Edits to a nanobody modelled against a Chroococcidiopsis DUF6876 domain-containing protein

Target, the DUF6876 domain-containing protein from Chroococcidiopsis: MNDCQTTELTRELLAQFRGTTLFYPHPSQHFLCTEGVCYLVEKSSAQWLLDAIASYQPFLRKDPYLRHCQHWQLTVDIDRSAKLMCAKGFINAAVVEKIERTDFPLSELELYLVDGILQLSTEYCCT

Starting nanobody (VHH), numbered sequentially along the chain: EVQLVESGGGLVQAGGSLRLSCVASGITENLNSAAWYRQPPGNERDWVATIYRTRTSYADSVKGRFTVSRDNAKNTLYLQMNSLEPEDTATYYCWDPVRLIWGQGTLVTVSS

Backbone model:
Amino acid sequence: MNDCQTTELTRELLAQFRGTTLFYPHPSQHFLCTEGVCYLVEKSSAQWLLDAIASYQPFLRKDPYLRHCQHWQLTVDIDRSAKLMCAKGFINAAVVEKIERTDFPLSELELYLVDGILQLSTEYCCT
Amino acid sequence: EVQLVESGGGLVQAGGSLRLSCVASGITENLNSAAWYRQPPGNERDWVATIYRTRTSYADSVKGRFTVSRDNAKNTLYLQMNSLEPEDTATYYCWDPVRLIWGQGTLVTVSS
Repeated sequence: MNDCQTTELTRELLAQFRGTTLFYPHPSQHFLCTEGVCYLVEKSSAQWLLDAIASYQPFLRKDPYLRHCQHWQLTVDIDRSAKLMCAKGFINAAVVEKIERTDFPLSELELYLVDGILQLSTEYCCT
Repeated sequence: EVQLVESGGGLVQAGGSLRLSCVASGITENLNSAAWYRQPPGNERDWVATIYRTRTSYADSVKGRFTVSRDNAKNTLYLQMNSLEPEDTATYYCWDPVRLIWGQGTLVTVSS
């Protein structure tokens, strides 16, 4: 097994995903993922990100707004520390989680969990 | 408050067909997302099919044989199962991914 030499994940590669007819379950059974999210996880080894998002769902789904729509943001700083956030309304955060170190390849990522479907920002905006 | 109730399971010969129903009660809005899962005897619960708005998706093992549909007027989700195989034997569950609510399940047994 060699495959350390693969195409790096870029925003342009993610942008090819505009919405999909295919959905795949997350092992937690807390949401389903689009093809774009599956591609993201494969290319960036980011199963941990999905697992983290899943861990908050029993709490977040009690909120009438957040059960229908969650806006998730991952930001990665130069020192490889990161912050995972879930917005609540316009000015508040429902989740703020500090990550001491990650090798996630993008400095910023947005995901939307809409009606139980986790999807890329490009898939959400292009309904 | 919200409840999902499956029905339509039973014993069927291989090659046969069944239609499962899942009636949602206590919901005041349309079901935009819903899914079917199944649990074969002695195994974990497996995803079968999803409907999200107008889009449908299927596990590879059931593509071309199963069809999920929805009747919003009746708050009912359907799973049409054709060309049934013994490997389709399982308890079938309806799932609401918005509220994380499962139905109680309906047993489907496919005999050879």

All structures and changes in binding were computed, not measured.

The first variant carried R53->Q in CDR2 and was predicted to be an impaired binder. R53 had only grazed target V114 and T127, and the variant could not be placed reliably on the target. Such marginal contacts did not explain the decline.

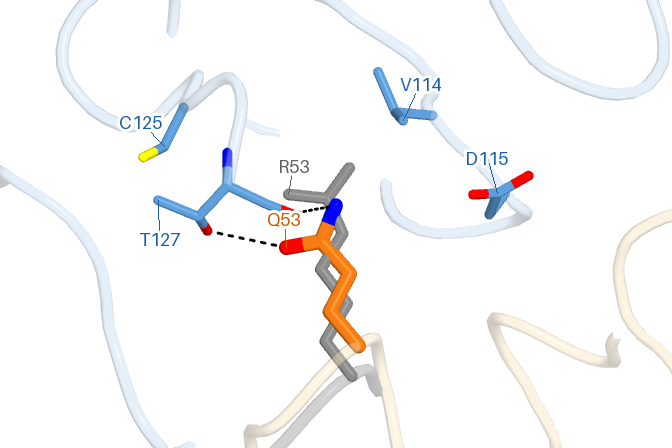
R53->Q near target V114, D115 and T127, with the old side chain gray, the new one orange and target residues blue. Throughout, dashed lines are the polar contacts of just the one model drawn; the text counts only contacts that most of the models share.

Against the running best, still the starting design, N32->H in CDR1 lost on predicted affinity. N32 had hydrogen-bonded to target D115, which the histidine merely brushed. New packing of binder P97 on target G116 apparently did not compensate.

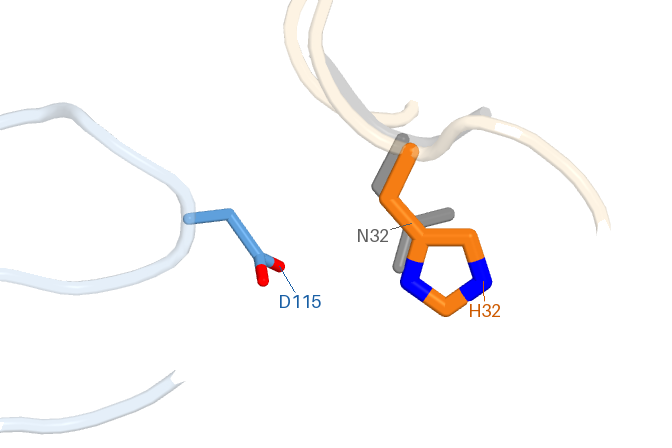
N32->H beside target D115.

S33->Y, also in CDR1, lowered predicted affinity sharply. The serine had packed on target D115 and hydrogen-bonded to its backbone, whereas the tyrosine variant had no dependable pose. A large ring was probably hard to fit so near the target's main chain.

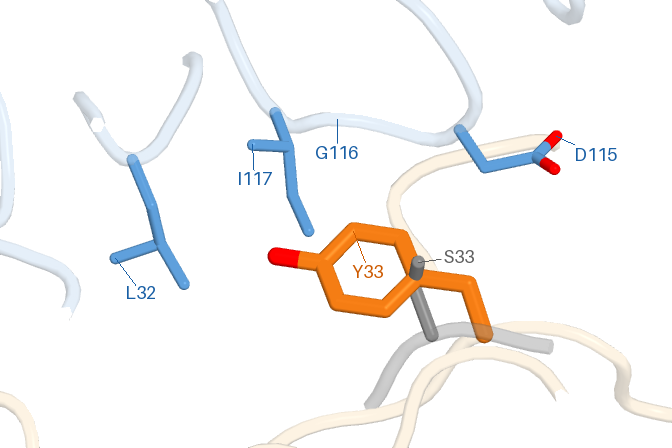
S33->Y with target L32, D115, G116 and I117.

For E29->Y in CDR1, the computed result was far worse. The glutamate had hydrogen-bonded to target H68, and no convincing complex emerged without it. A carboxylate may have suited that histidine better than a bulky, neutral phenol.

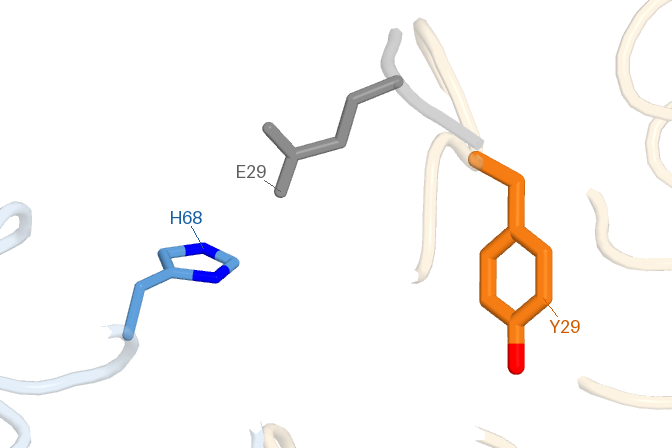
E29->Y beside target H68.

The S33->D variant was predicted to be a severely impaired binder. The serine's hold on the target D115 backbone gave way to an uncertain pose. Aspartate cannot normally donate a hydrogen bond as a hydroxyl can, and would have brought negative charge near an acidic residue.

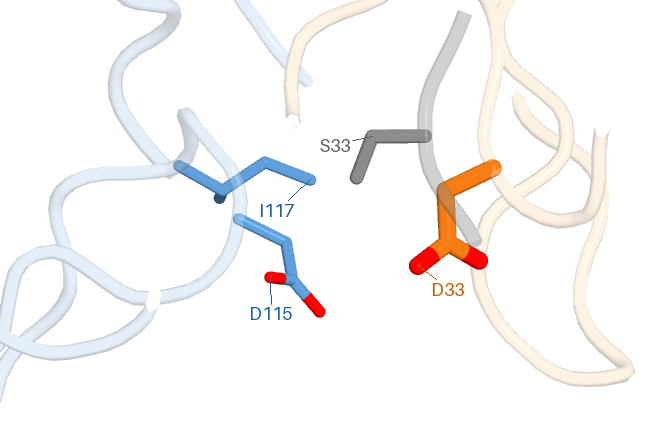
S33->D with target D115 and I117.

Compared with the running best, P97->E in CDR3 lost heavily on predicted affinity. The proline's backbone had hydrogen-bonded to target R61, but the variant was not modelled with confidence. A charge was plausibly unwelcome near the hydrophobic target residues F31 and L32.

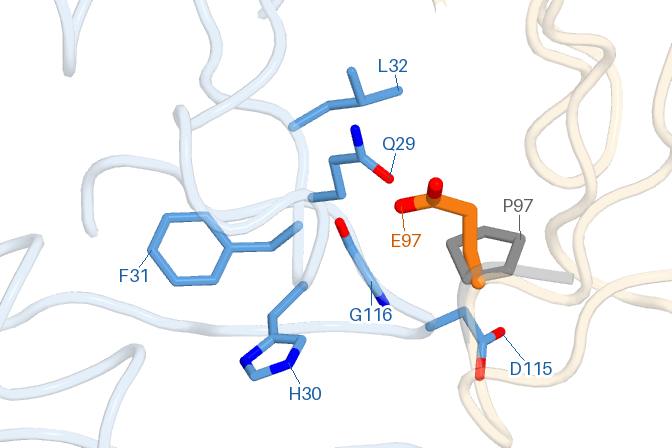
P97->E with target Q29, F31, L32 and D115.

With the same baseline, S33->K greatly reduced expected affinity. No reliable pose replaced the serine's contacts with target D115, although lysine offered the opposite charge. With the tyrosine and aspartate results, this suggested that the site needed a small, neutral side chain.

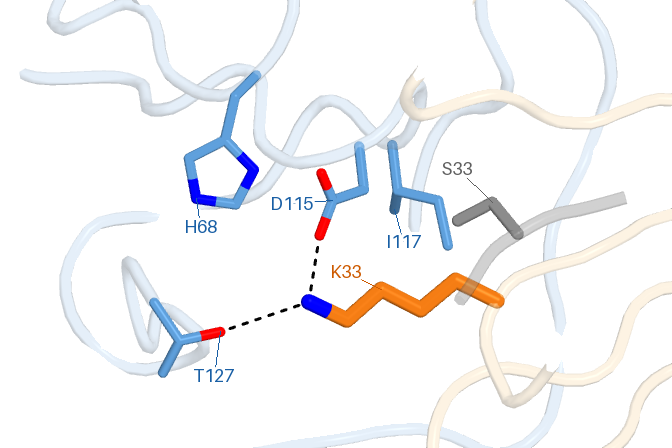
S33->K with target H68, D115 and I117.

For T50->I in CDR2, the prediction was better binding. Threonine had packed on target L32, and isoleucine reached both L32 and F23, probably suiting this nonpolar patch by keeping the branched shape without the hydroxyl. Binder W47 also gained packing on target L32 and binder R53 formed a salt bridge with D115, while binder S57 lost its hydrogen bond to the F23 backbone. I50 was carried forward.

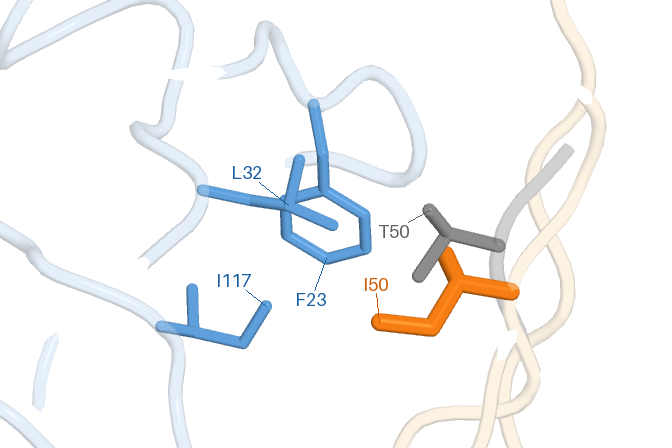
T50->I with target F23, L32 and I117.

The L100->F variant, in CDR3, was modelled as a weaker binder. Leucine had packed on target H30 and on Q57 and R61 in a helix; phenylalanine exchanged Q57 for Q29. Binder P97 also lost its backbone hydrogen bond to R61, suggesting that the ring shifted the loop.

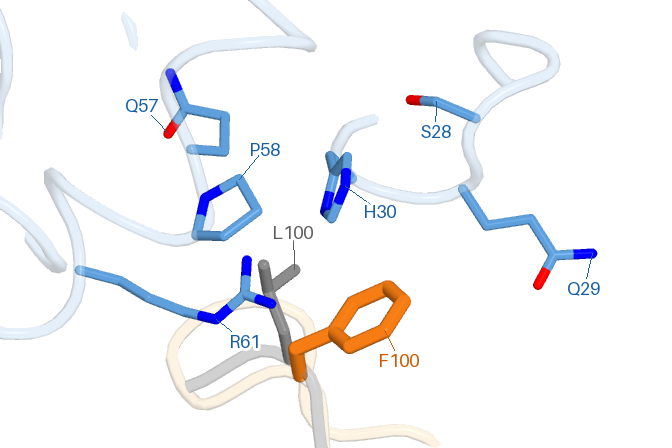
L100->F with target Q29, H30, Q57 and R61.

Against the running best, Y52->L in CDR2 fell far behind on predicted affinity. In that design, Y52 packed on target F23, D115 and I117 and hydrogen-bonded to Q119, and leucine kept only F23 and I117. Binder S33 lost its bond to the D115 backbone, and binder W95 left target F31 and L32. In this background, the tyrosine seemed to support contacts beyond its own.

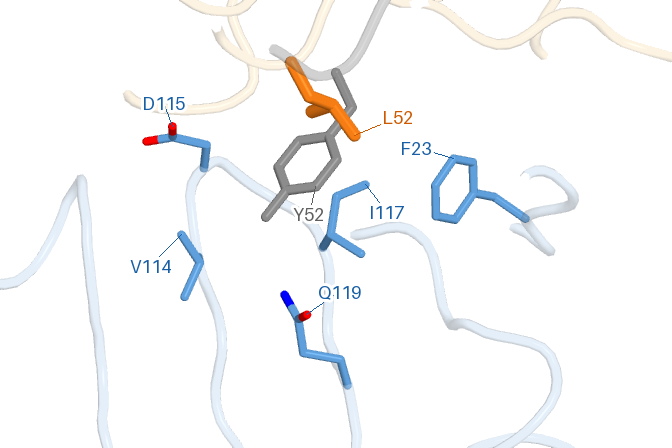
Y52->L with target F23, D115, I117 and Q119.

Y52->S likewise cut predicted affinity steeply. Serine gave up the tyrosine's contacts apart from a faint touch on target I117, and binder W95 again left target F31 and L32. It was probably too short to cover the hydrophobic surface or reach Q119.

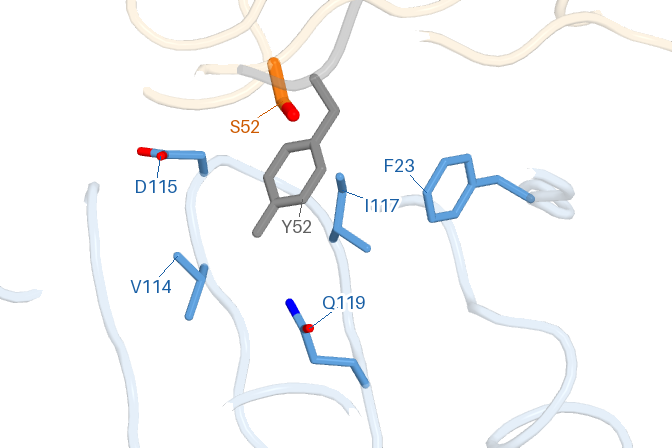
Y52->S with target F23, D115, I117 and Q119.

For L100->Y, the computed outcome was worse. Like phenylalanine, tyrosine kept target H30 and R61, traded Q57 for Q29 and cost binder P97 its bond to R61. Binder W95 also lost target L32. Both rings thus appeared to fit less well than leucine.

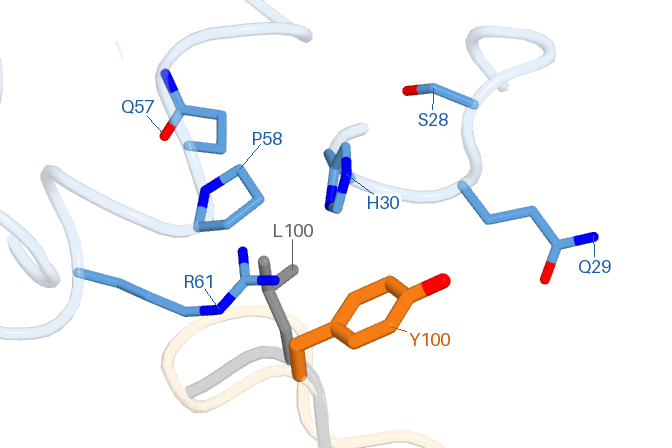
L100->Y with target Q29, H30, Q57 and R61.

The P97->Y variant was predicted to be an improved binder. Tyrosine kept the backbone hydrogen bond to target R61 and added packing on Q29, F31 and L32, likely covering surface that proline had left unused. Binder Y37, I50 and R55 gained packing on target Q29, P25 and F23, respectively, while binder S33, W47 and I50 lost packing on target D115, L32 and F23. Y97 joined I50 in the running best.

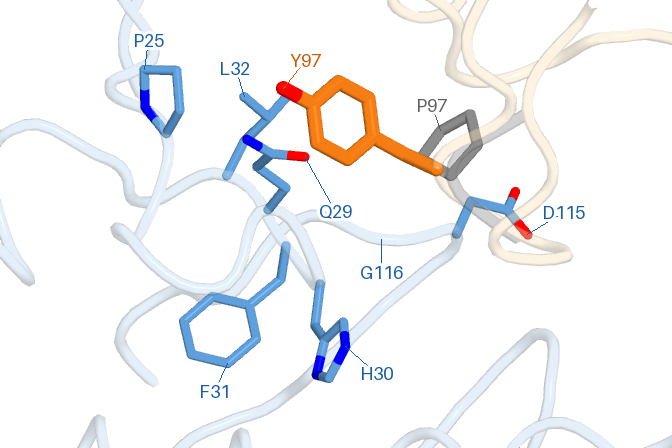
P97->Y with target Q29, H30, F31 and L32.

Relative to that design, S33->T won on predicted affinity. Both residues hydrogen-bonded to the target D115 backbone, so the contacts did not explain the gain. Threonine did remain small and neutral and retain a hydroxyl, unlike the earlier replacements here. T33 was kept.

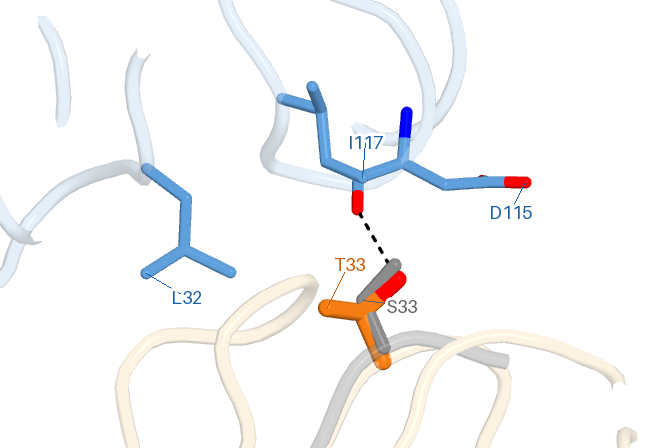
S33->T with target L32, D115 and I117.

R55->S in CDR2 left expected affinity about at baseline. The arginine's hydrogen bond to the target T20 backbone was replaced by a glancing contact with T21, implying that this bond contributed little. The running best retained R55.

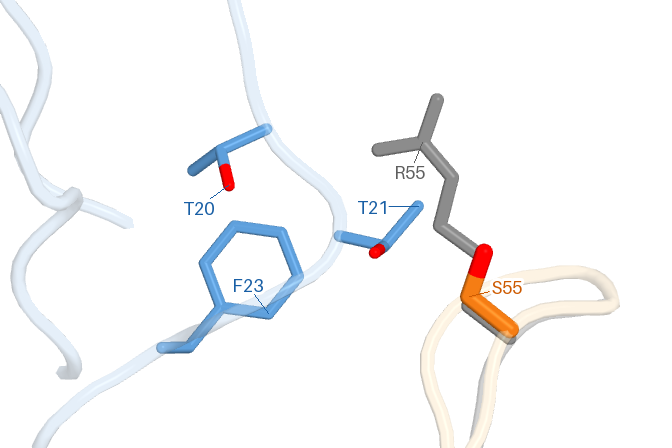
R55->S with target T20, T21 and F23.

For Y97->I, the prediction was much worse binding. Isoleucine kept target H30, F31 and L32 and the backbone bond to R61, but exchanged Q29 for G116, and binder R53 gained a salt bridge with D115. Hydrophobicity alone was apparently not enough, and a flat ring reaching Q29 may have mattered.

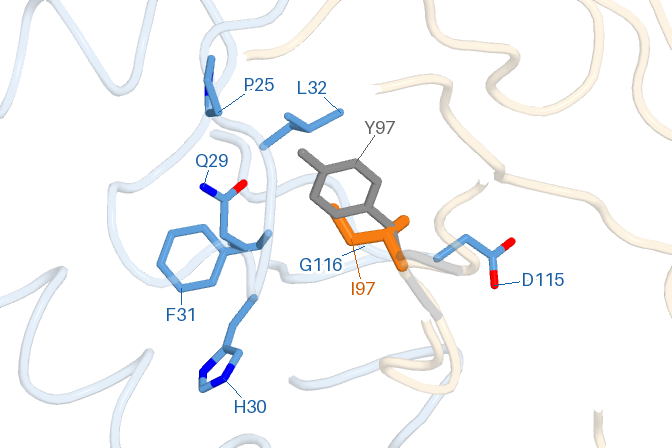
Y97->I with target Q29, F31, L32 and G116.

The N32->H variant, now built on the running best, was predicted to be a roughly equivalent binder. Here N32 scarcely met target D115, whereas histidine packed on it and formed a hydrogen bond. Unlike before, the edit had no asparagine bond to forfeit, though the new contacts brought no evident gain. N32 stayed.

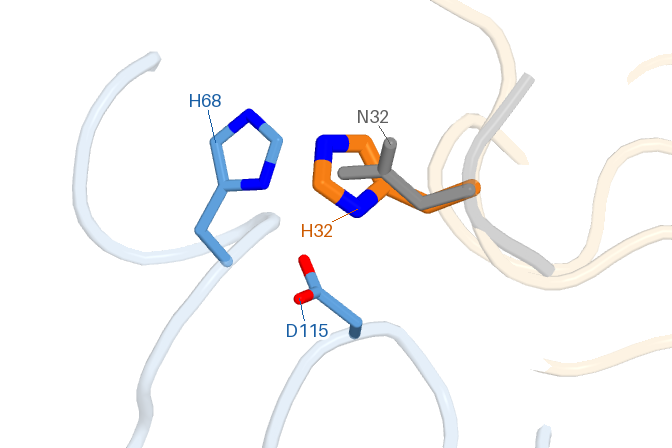
N32->H with target H68 and D115.

Against the running best, the combination of Y52->L and Y97->F won on predicted affinity, and both edits were kept. L52 packed on target F23 and I117, as Y52 had. F97 retained target Q29, F31, L32 and the backbone bond to R61 but not H30, and binder Y37 gained a hydrogen bond to Q29. Neither edit could be credited alone. Y52 had by then lost its contacts with target D115 and Q119, which may explain why leucine was tolerated after its earlier steep loss.

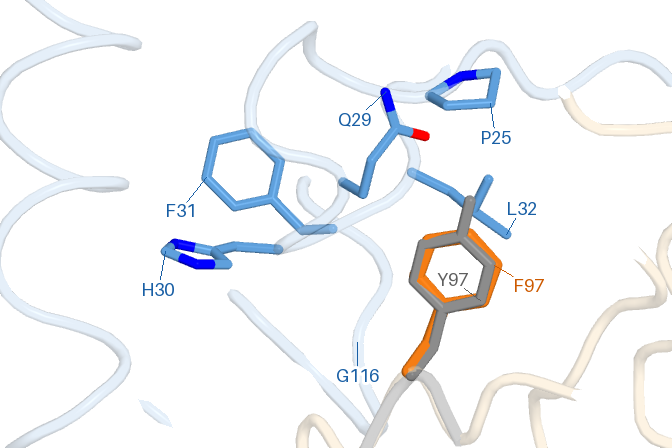
Y97->F with target P25, Q29, F31 and L32.

This variant was the overall best, with a confidently modelled interface and far better predicted binding than the start. It differed by S33->T, T50->I, Y52->L and P97->F.

Final nanobody: EVQLVESGGGLVQAGGSLRLSCVASGITENLNTAAWYRQPPGNERDWVAIILRTRTSYADSVKGRFTVSRDNAKNTLYLQMNSLEPEDTATYYCWDFVRLIWGQGTLVTVSS

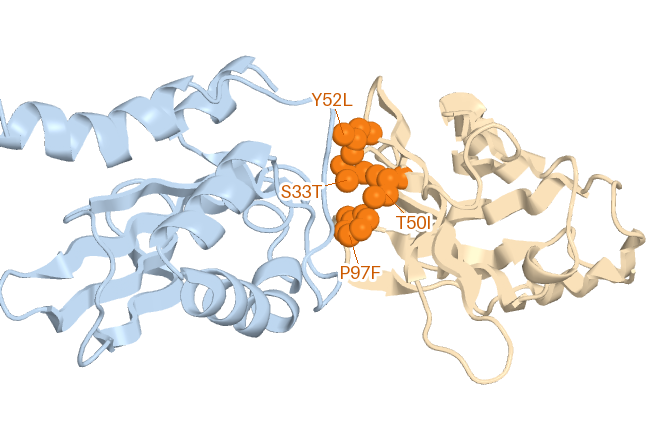
The final complex, with the target pale blue, the binder pale orange and side chains that differ from the start as orange spheres.

Overall, the predictions favored hydrophobic cover of the target's loop residues F23, P25, F31 and L32 and its strand residue I117. That meant an aromatic ring at binder position 97, isoleucine at 50 and a sizeable hydrophobic side chain at 52, where leucine served only in the later design with F97. They also favored a small hydroxyl residue at 33, preferably threonine, against the target D115 backbone, glutamate at 29 facing target H68, and leucine at 100 against target H30, Q57 and R61. The backbones of binder residues 97 and 98 held target R61, while binder Y37, W47 and W95, never varied, contacted target Q29 or P25.

The predictions disfavored bulk or charge at binder position 33, glutamate or isoleucine at 97, aromatic rings at 100, serine at 52, tyrosine at 29 and glutamine at 53. Histidine at 32 was at best neutral, and serine at 55 made little difference.